# A nanobody at the surface of a PaaI family thioesterase

The target was a PaaI family thioesterase from unclassified Oscillospiraceae.

Target sequence: MSYLEEFKEKNIDMGFNAAMGIEVLELEDDYSKVRIPIKDWEQNPINAVHGGIIFALGDVVGALATWKMGKMVTTQSCHISFLNAAINATDLIGEGRPLHLGKRTYVVDVEIRDTKGTLISKMTNEYHAMNREIV

Starting nanobody, numbered sequentially along the chain: QVQLQESGGGLVQPGGSLRLSCTASESISNLYSVGWYRQISGKERELVARITIGDSRTDYSDSVKGRFTITRDNTKNTVYLQMNSLKRGDTAVYYCNAISYFHDFGFQIWGQGTQVTVSS

All structures and effects on binding were computed rather than measured.

## CDR3 against the target's helices

The first variant, I99→Y + Y101→R in the binder's CDR3 loop, ranked worse than the starting design. I99 had rested against target I12, while Y101 had only grazed target M72. The variant could not be placed reliably on the target, so no new contacts explained the loss. Extra bulk or a new charge may have suited these nonpolar neighbours poorly. The starting sequence remained the working design.

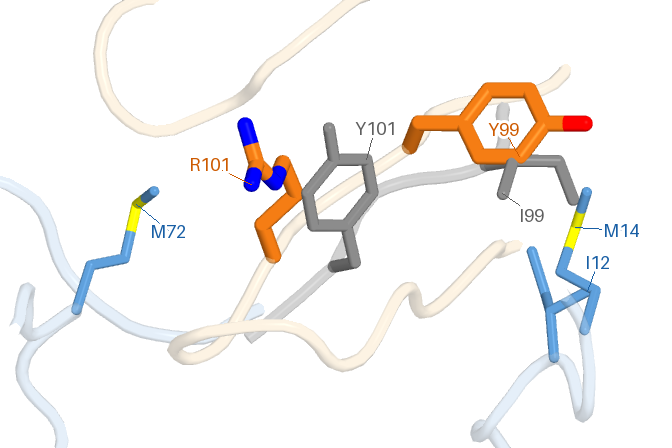
I99→Y + Y101→R near target I12, M14 and M72, with old side chains in gray, new ones in orange and target residues in blue. Throughout, dashed lines are the polar contacts of just the one model drawn; the text counts only contacts that most of the models share.

F102→I, also in CDR3, was predicted to diminish binding and was dropped. The phenylalanine had lain against a hydrophobic patch formed by target A63, L64, W67, M72, V73 and I134. With isoleucine, no dependable pose emerged. Since both side chains are nonpolar, the patch probably also needed the reach and flat face of the ring.

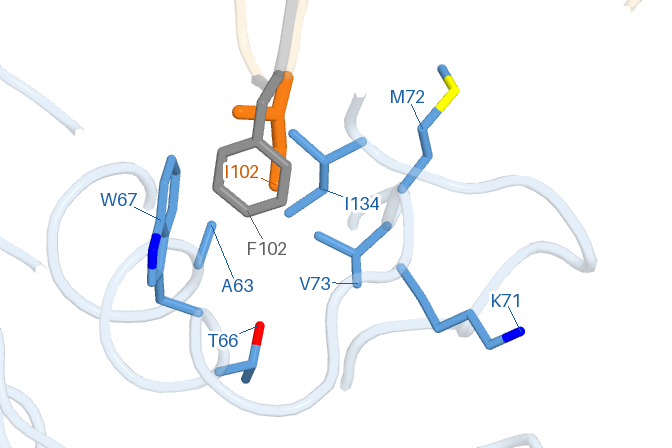
F102→I among target A63, W67, M72, V73 and I134.

With S100→F + F107→L in CDR3, predicted affinity increased, and this variant became the working design. Serine had scarcely reached target V135, whereas F100 lay against both M72 and V135. L107 kept the old ring's contacts with target F7, K10, N11 and W67 but gave up V135, and binder H103 lost touch with target V60. Leucine apparently supplied enough nonpolar surface for its site, although neither replacement could be credited separately.

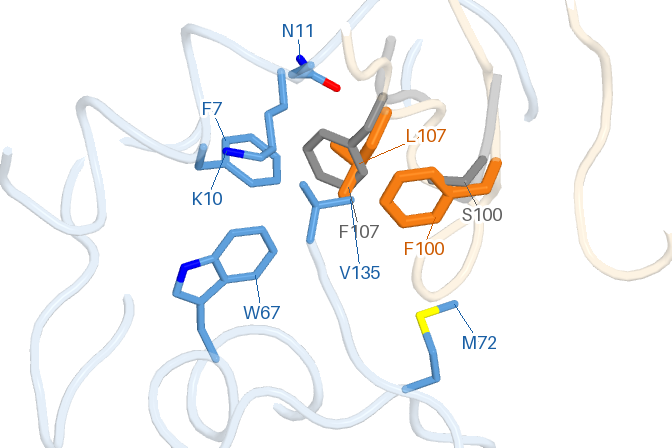
S100→F + F107→L beside target F7, K10, N11, W67, M72 and V135.

H103→P, in the middle of CDR3, ranked about the same as the working design and was not adopted. Histidine had hydrogen-bonded to target D59 and T75 and touched A63 and Y127. Proline gave up those bonds, kept a backbone bond to target N17 and settled against V60, A63 and L64. Binder D104 gained backbone bonds to target F16 and N17, while some packing on M14 and V135 disappeared elsewhere. The gains and losses seem to have balanced.

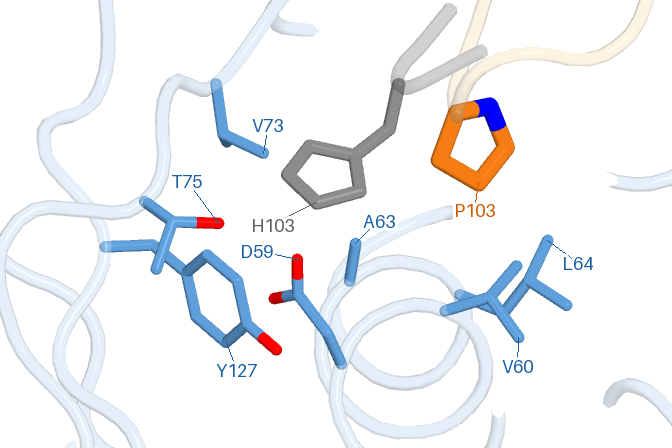
H103→P with target D59, V60, A63, L64, T75 and Y127.

## CDR3 and CDR1 along the target's loops

The single replacement F100→G was predicted to boost binding and was carried forward. It removed the ring's packing against target M72 and V135, leaving only a glancing contact with V135. Binder H103 regained target V60, but I99, F102 and F105 lost contact with target M14, M72 and V24, respectively. The contacts did not readily explain the gain. Glycine permits backbone angles that other residues resist, so it may have let the loop sit with less strain. The result also cast doubt on the ring as the source of the earlier improvement.

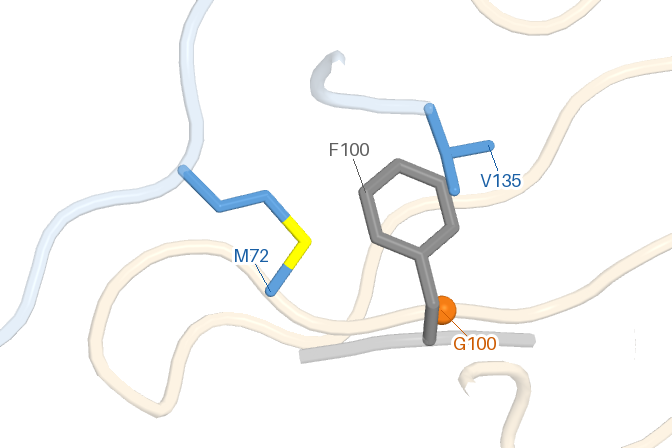
F100→G next to target M72 and V135.

Combining L31→S in CDR1 with I109→R in CDR3 decreased predicted affinity, so the working design stood. L31 had only brushed target V135, and serine made no lasting contact. R109 still leaned on V135, as isoleucine had, but brought its positive charge close to target K10. Repulsion was a plausible cause, though the serine may have contributed.

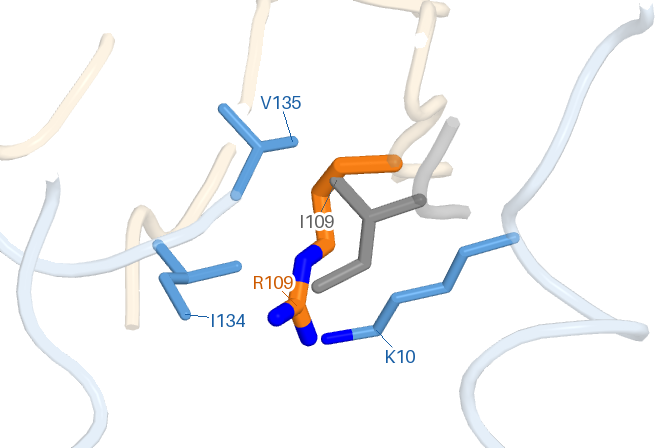
I109→R near target K10, I134 and V135.

The CDR3 variant Y101→P + G106→A ranked better and became the working design. P101 packed against target M72, which tyrosine had merely skimmed. A106 preserved glycine's backbone hydrogen bond to target I12 and added contact with M14. Elsewhere, binder N30 reached target M72 and H103 formed a backbone bond with target V73, although D104 came near the like-charged target D59 and L107 lost target F7. Small nonpolar side chains suit methionine surfaces, and both replacements restrict the backbone, so better packing and a firmer loop may each have helped.

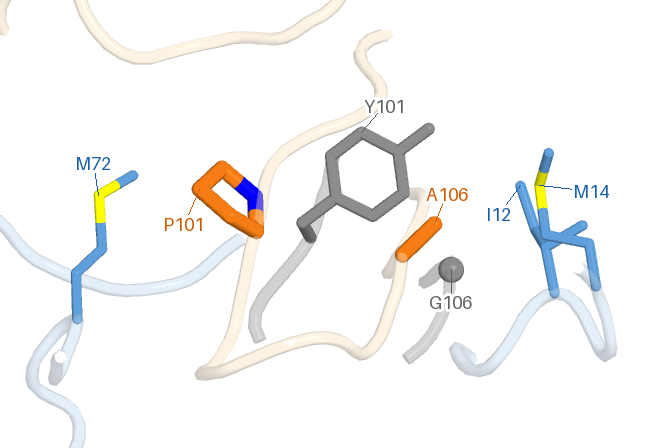
Y101→P + G106→A alongside target I12, M14 and M72.

## The hydrophobic patches and the target's C-terminal tail

For D104→E + F105→Y in CDR3, predicted affinity decreased sharply, and the pair was discarded. D104 had been close to target D59, and F105 had nestled among target F7, N17, I22, V60 and L64. The variant had no trustworthy pose. Glutamate kept the negative charge on a longer arm, and tyrosine added a hydroxyl to a ring in largely nonpolar surroundings; either could have disturbed the fit.

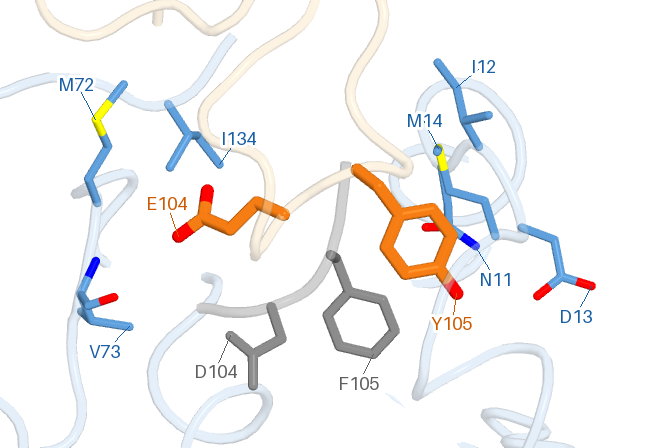
D104→E + F105→Y laid onto the earlier design's pose, with target N11, I12, M14, M72, V73 and I134.

S27→G + L107→I, spanning CDR1 and CDR3, ranked worse and was not kept. Glycine lost serine's faint contact with target R132. I107 retained leucine's contacts with target K10, N11, W67 and I134 and even added F7 and V135. However, binder E26 lost its packing on target R132 and its bond to the E133 backbone, and binder N30 lost its hydrogen bond to R132. A looser hold on the target's tail may have outweighed the extra packing.

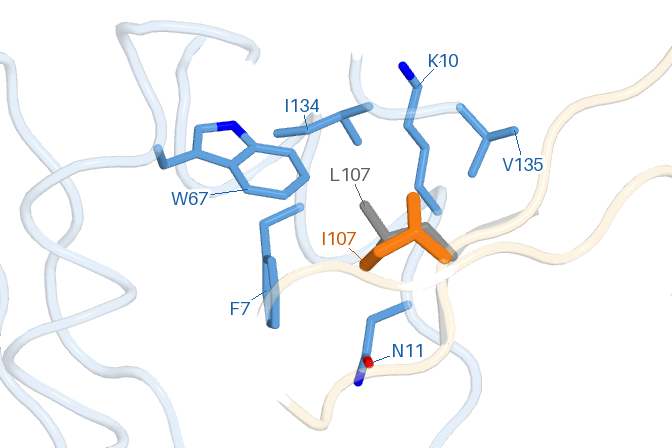
L107→I among target F7, K10, N11, W67, I134 and V135.

E26→Y in CDR1 together with I99→F in CDR3 was predicted to diminish binding greatly, and both were left behind. Y26 still touched target E133 and relieved a pairing of negative charges, but it lacked glutamate's bond to the E133 backbone and its contact with R132. F99 met target I12 just as isoleucine had. The binder's framework residues Q1 and V2 also lost their hydrogen bonds to target E133 and I134. Removing an apparent repulsion seemingly did not make up for the bonds lost around it.

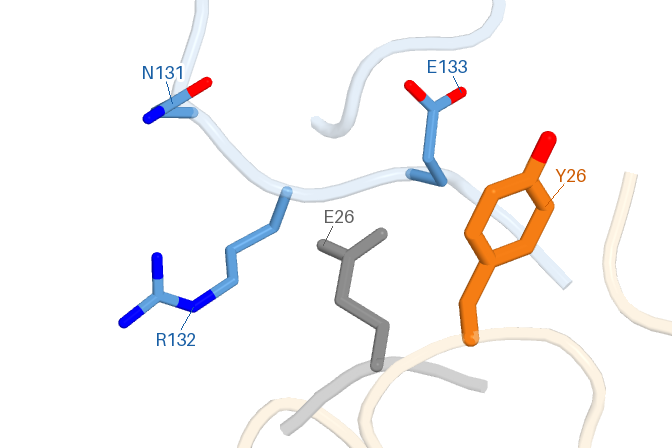
E26→Y beside target N131, R132 and E133.

The CDR3 pair F102→L + L107→I ranked far worse, leaving the working design unchanged. F102 had covered target A63, L64 and V73 and shared W67 and I134 with binder L107. No reliable placement was found afterwards. Because L107→I had appeared in a milder loss, suspicion fell mainly on the missing ring, in keeping with F102→I.

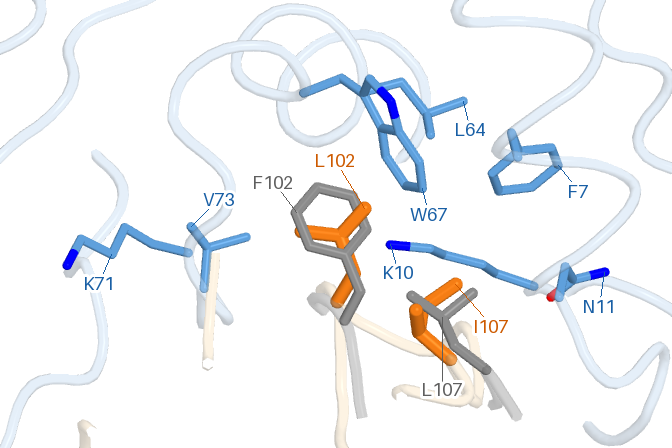
F102→L + L107→I with target F7, K10, N11, L64, W67 and V73.

Predicted affinity decreased with G100→N + A106→W in CDR3, and neither was retained. N100 packed against target M72 and V135, where glycine had made almost no contact. W106 kept alanine's backbone bond to target I12 and its contact with M14, and added packing on I12. Yet binder Q1 and V2 lost their bonds to the target's tail, and E26 slipped off target R132. The larger side chains may have gained local contact at the expense of the overall fit.

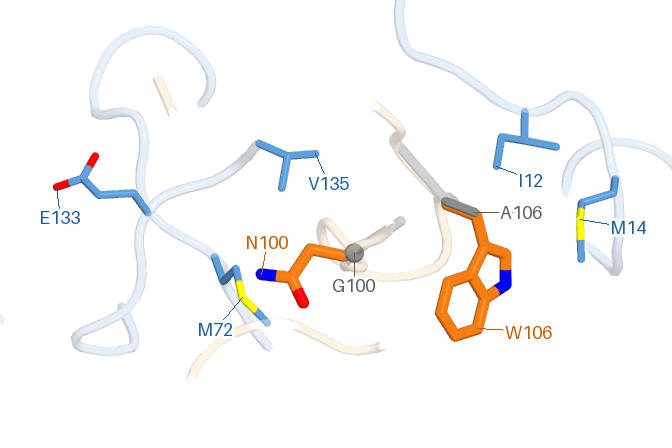
G100→N + A106→W near target I12, M14, M72, E133 and V135.

## The centre of CDR3

F102→Y + F105→T was predicted to diminish binding severely and was set aside. The two phenylalanines had shared target L64, with F102 extending to W67 and V73, and F105 to F7, I22 and V60. The variant's position on the target was too uncertain to interpret. Adding a hydroxyl to one ring and exchanging the other for a small polar side chain probably matched this oily surface badly, but the two effects could not be separated.

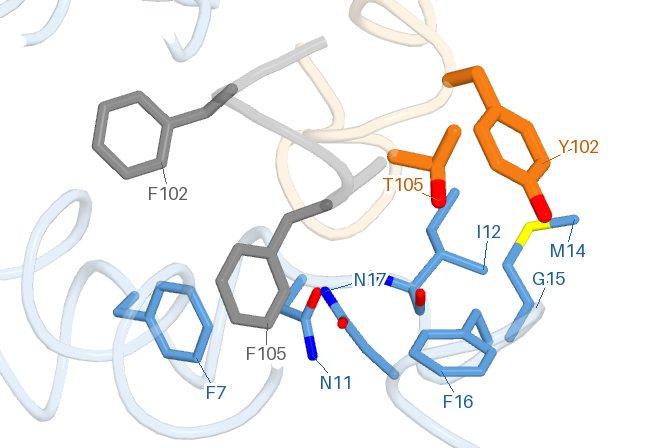
F102→Y + F105→T overlaid on the earlier design's pose, with target F7, N11, I12, M14, F16 and N17.

On its own, L107→G ranked far worse, so leucine stayed. Its side chain had bridged target K10, N11, W67 and I134, and without it no convincing pose was obtained. Glycine had helped at position 100, but here it probably removed needed packing, and it may also have made the loop too flexible.

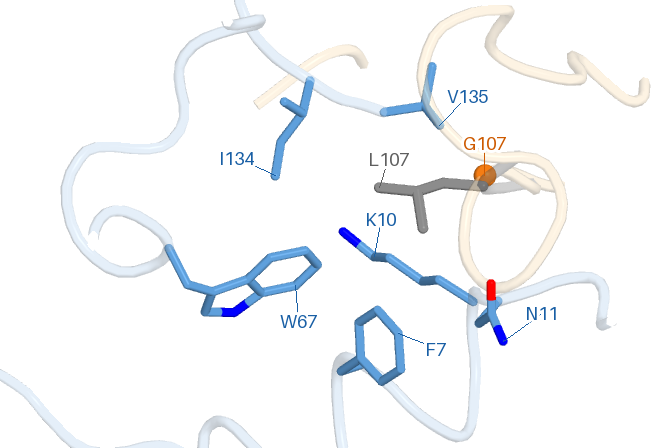
L107→G laid onto the earlier design's pose, with target F7, K10, N11, W67, I134 and V135.

D104→N left predicted affinity essentially unchanged, and the working design kept its aspartate. The neutral amide removed the like-charge pairing with target D59, and the residue's backbone gained a hydrogen bond to target N17. Both changes looked favorable, so the contacts did not explain the flat result. Perhaps the repulsion had cost little to begin with.

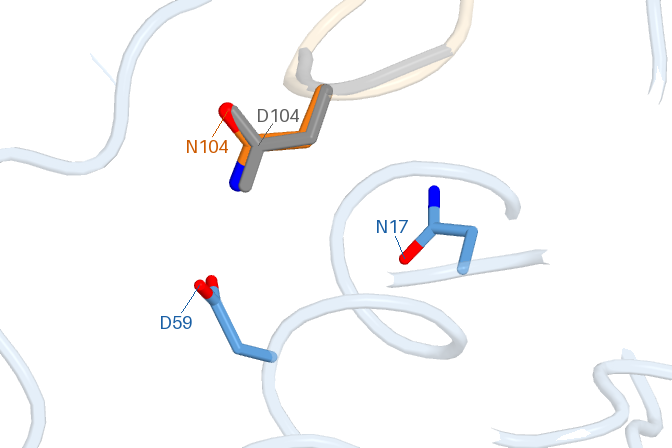
D104→N next to target N17 and D59.

With F102→L + A106→W, predicted affinity decreased steeply, and the variant was dropped. L102 still reached target W67 and I134, but no longer A63, L64 or V73. Its neighbour H103 lost contact with target V60 and the backbone bond to V73. W106 only reproduced alanine's contacts with target I12 and M14. The shrunken footprint again suggested that position 102 needed its ring, although tryptophan may have added to the loss.

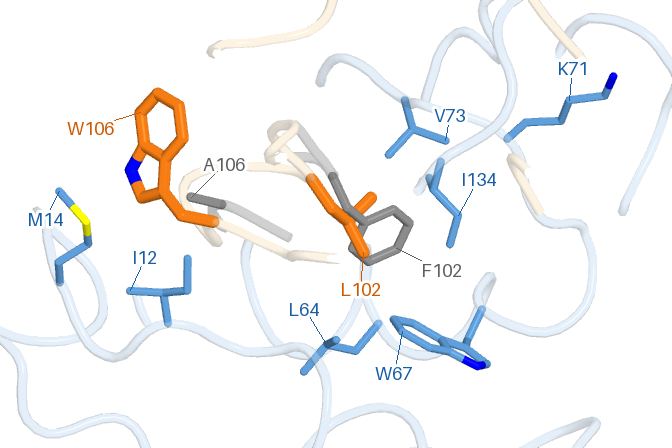
F102→L + A106→W among target I12, M14, L64, W67, V73 and I134.

F105→Y alone ranked worse and was not carried forward. Tyrosine kept the contacts with target F7, V60 and L64 and hydrogen-bonded to the V60 backbone, but lost N17 and I22. Binder H103 lost its backbone bond to target V73, while D104, L107 and Q108 picked up contacts. The new bond may not have repaid the cost of taking a hydroxyl out of water. As D104→E + F105→Y had fared much worse on the same background, glutamate had probably added harm in that pair.

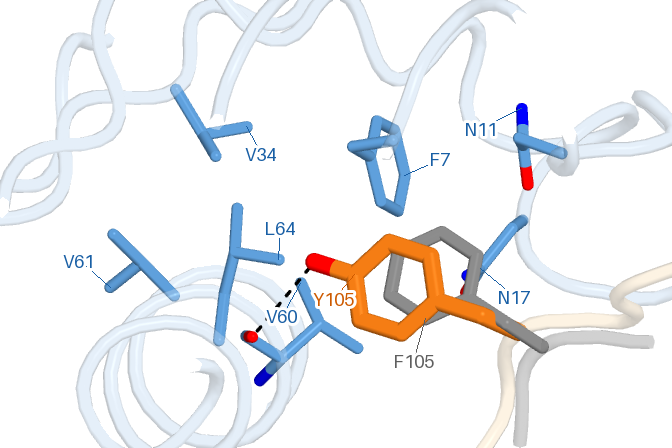
F105→Y with target F7, N11, N17, V60 and L64.

F105→S + A106→P was predicted to diminish binding by a wide margin, and the working design stayed as it was. F105 had occupied the site between target F7, I22, V60 and L64, and A106 had bonded to the backbone of target I12. The variant lacked a credible pose. Serine was probably too small and polar to replace the ring, while proline, which has no backbone NH, may have disrupted the pairing with I12.

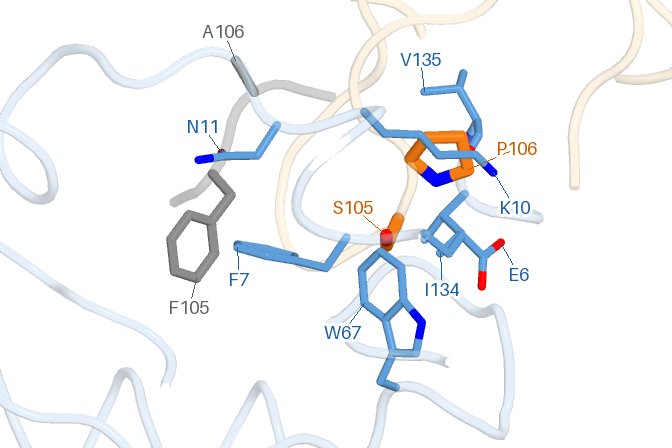
F105→S + A106→P overlaid on the earlier design's pose, with target F7, K10, N11, W67, I134 and V135.

## The interface as a whole

The best design carried S100→G + Y101→P + G106→A + F107→L. It ranked far better than the start, and its interface was predicted with confidence.

Final sequence: QVQLQESGGGLVQPGGSLRLSCTASESISNLYSVGWYRQISGKERELVARITIGDSRTDYSDSVKGRFTITRDNTKNTVYLQMNSLKRGDTAVYYCNAIGPFHDFALQIWGQGTQVTVSS

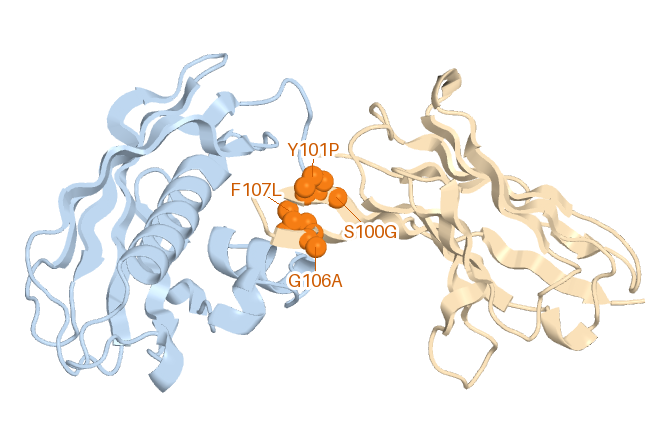
The whole final complex, with the target in pale blue, the binder in pale orange and side chains that differ from the start as orange spheres.

The predictions favored an interface carried by nonpolar CDR3 side chains: F102 against target A63, L64, W67, V73 and I134, F105 among target F7, I22, V60 and L64, and L107 across target K10, N11 and W67. Every variant that changed either phenylalanine ranked lower, whether it removed the ring or added a hydroxyl. Position 107 needed a substantial hydrophobic side chain, though not an aromatic one.

Around these anchors, the predictions favored compact residues: glycine at 100, with proline at 101 and alanine at 106 as a pair. H103 supplied hydrogen bonds to target D59, T75 and V73, yet proline served about as well, as did asparagine in place of D104. At the edges, the backbones of A106 and Q108 paired with target I12 and K10, while binder Q1, V2, E26 and N30 held the target's tail.

The predictions argued against a ring at 100 and glycine at 107. Less directly, because the evidence came from paired replacements, they also disfavored aromatic residues at 99, glutamate at 104, tryptophan or proline at 106, a positive charge near target K10, and extra packing that came with a loss of hydrogen bonds to the target's tail.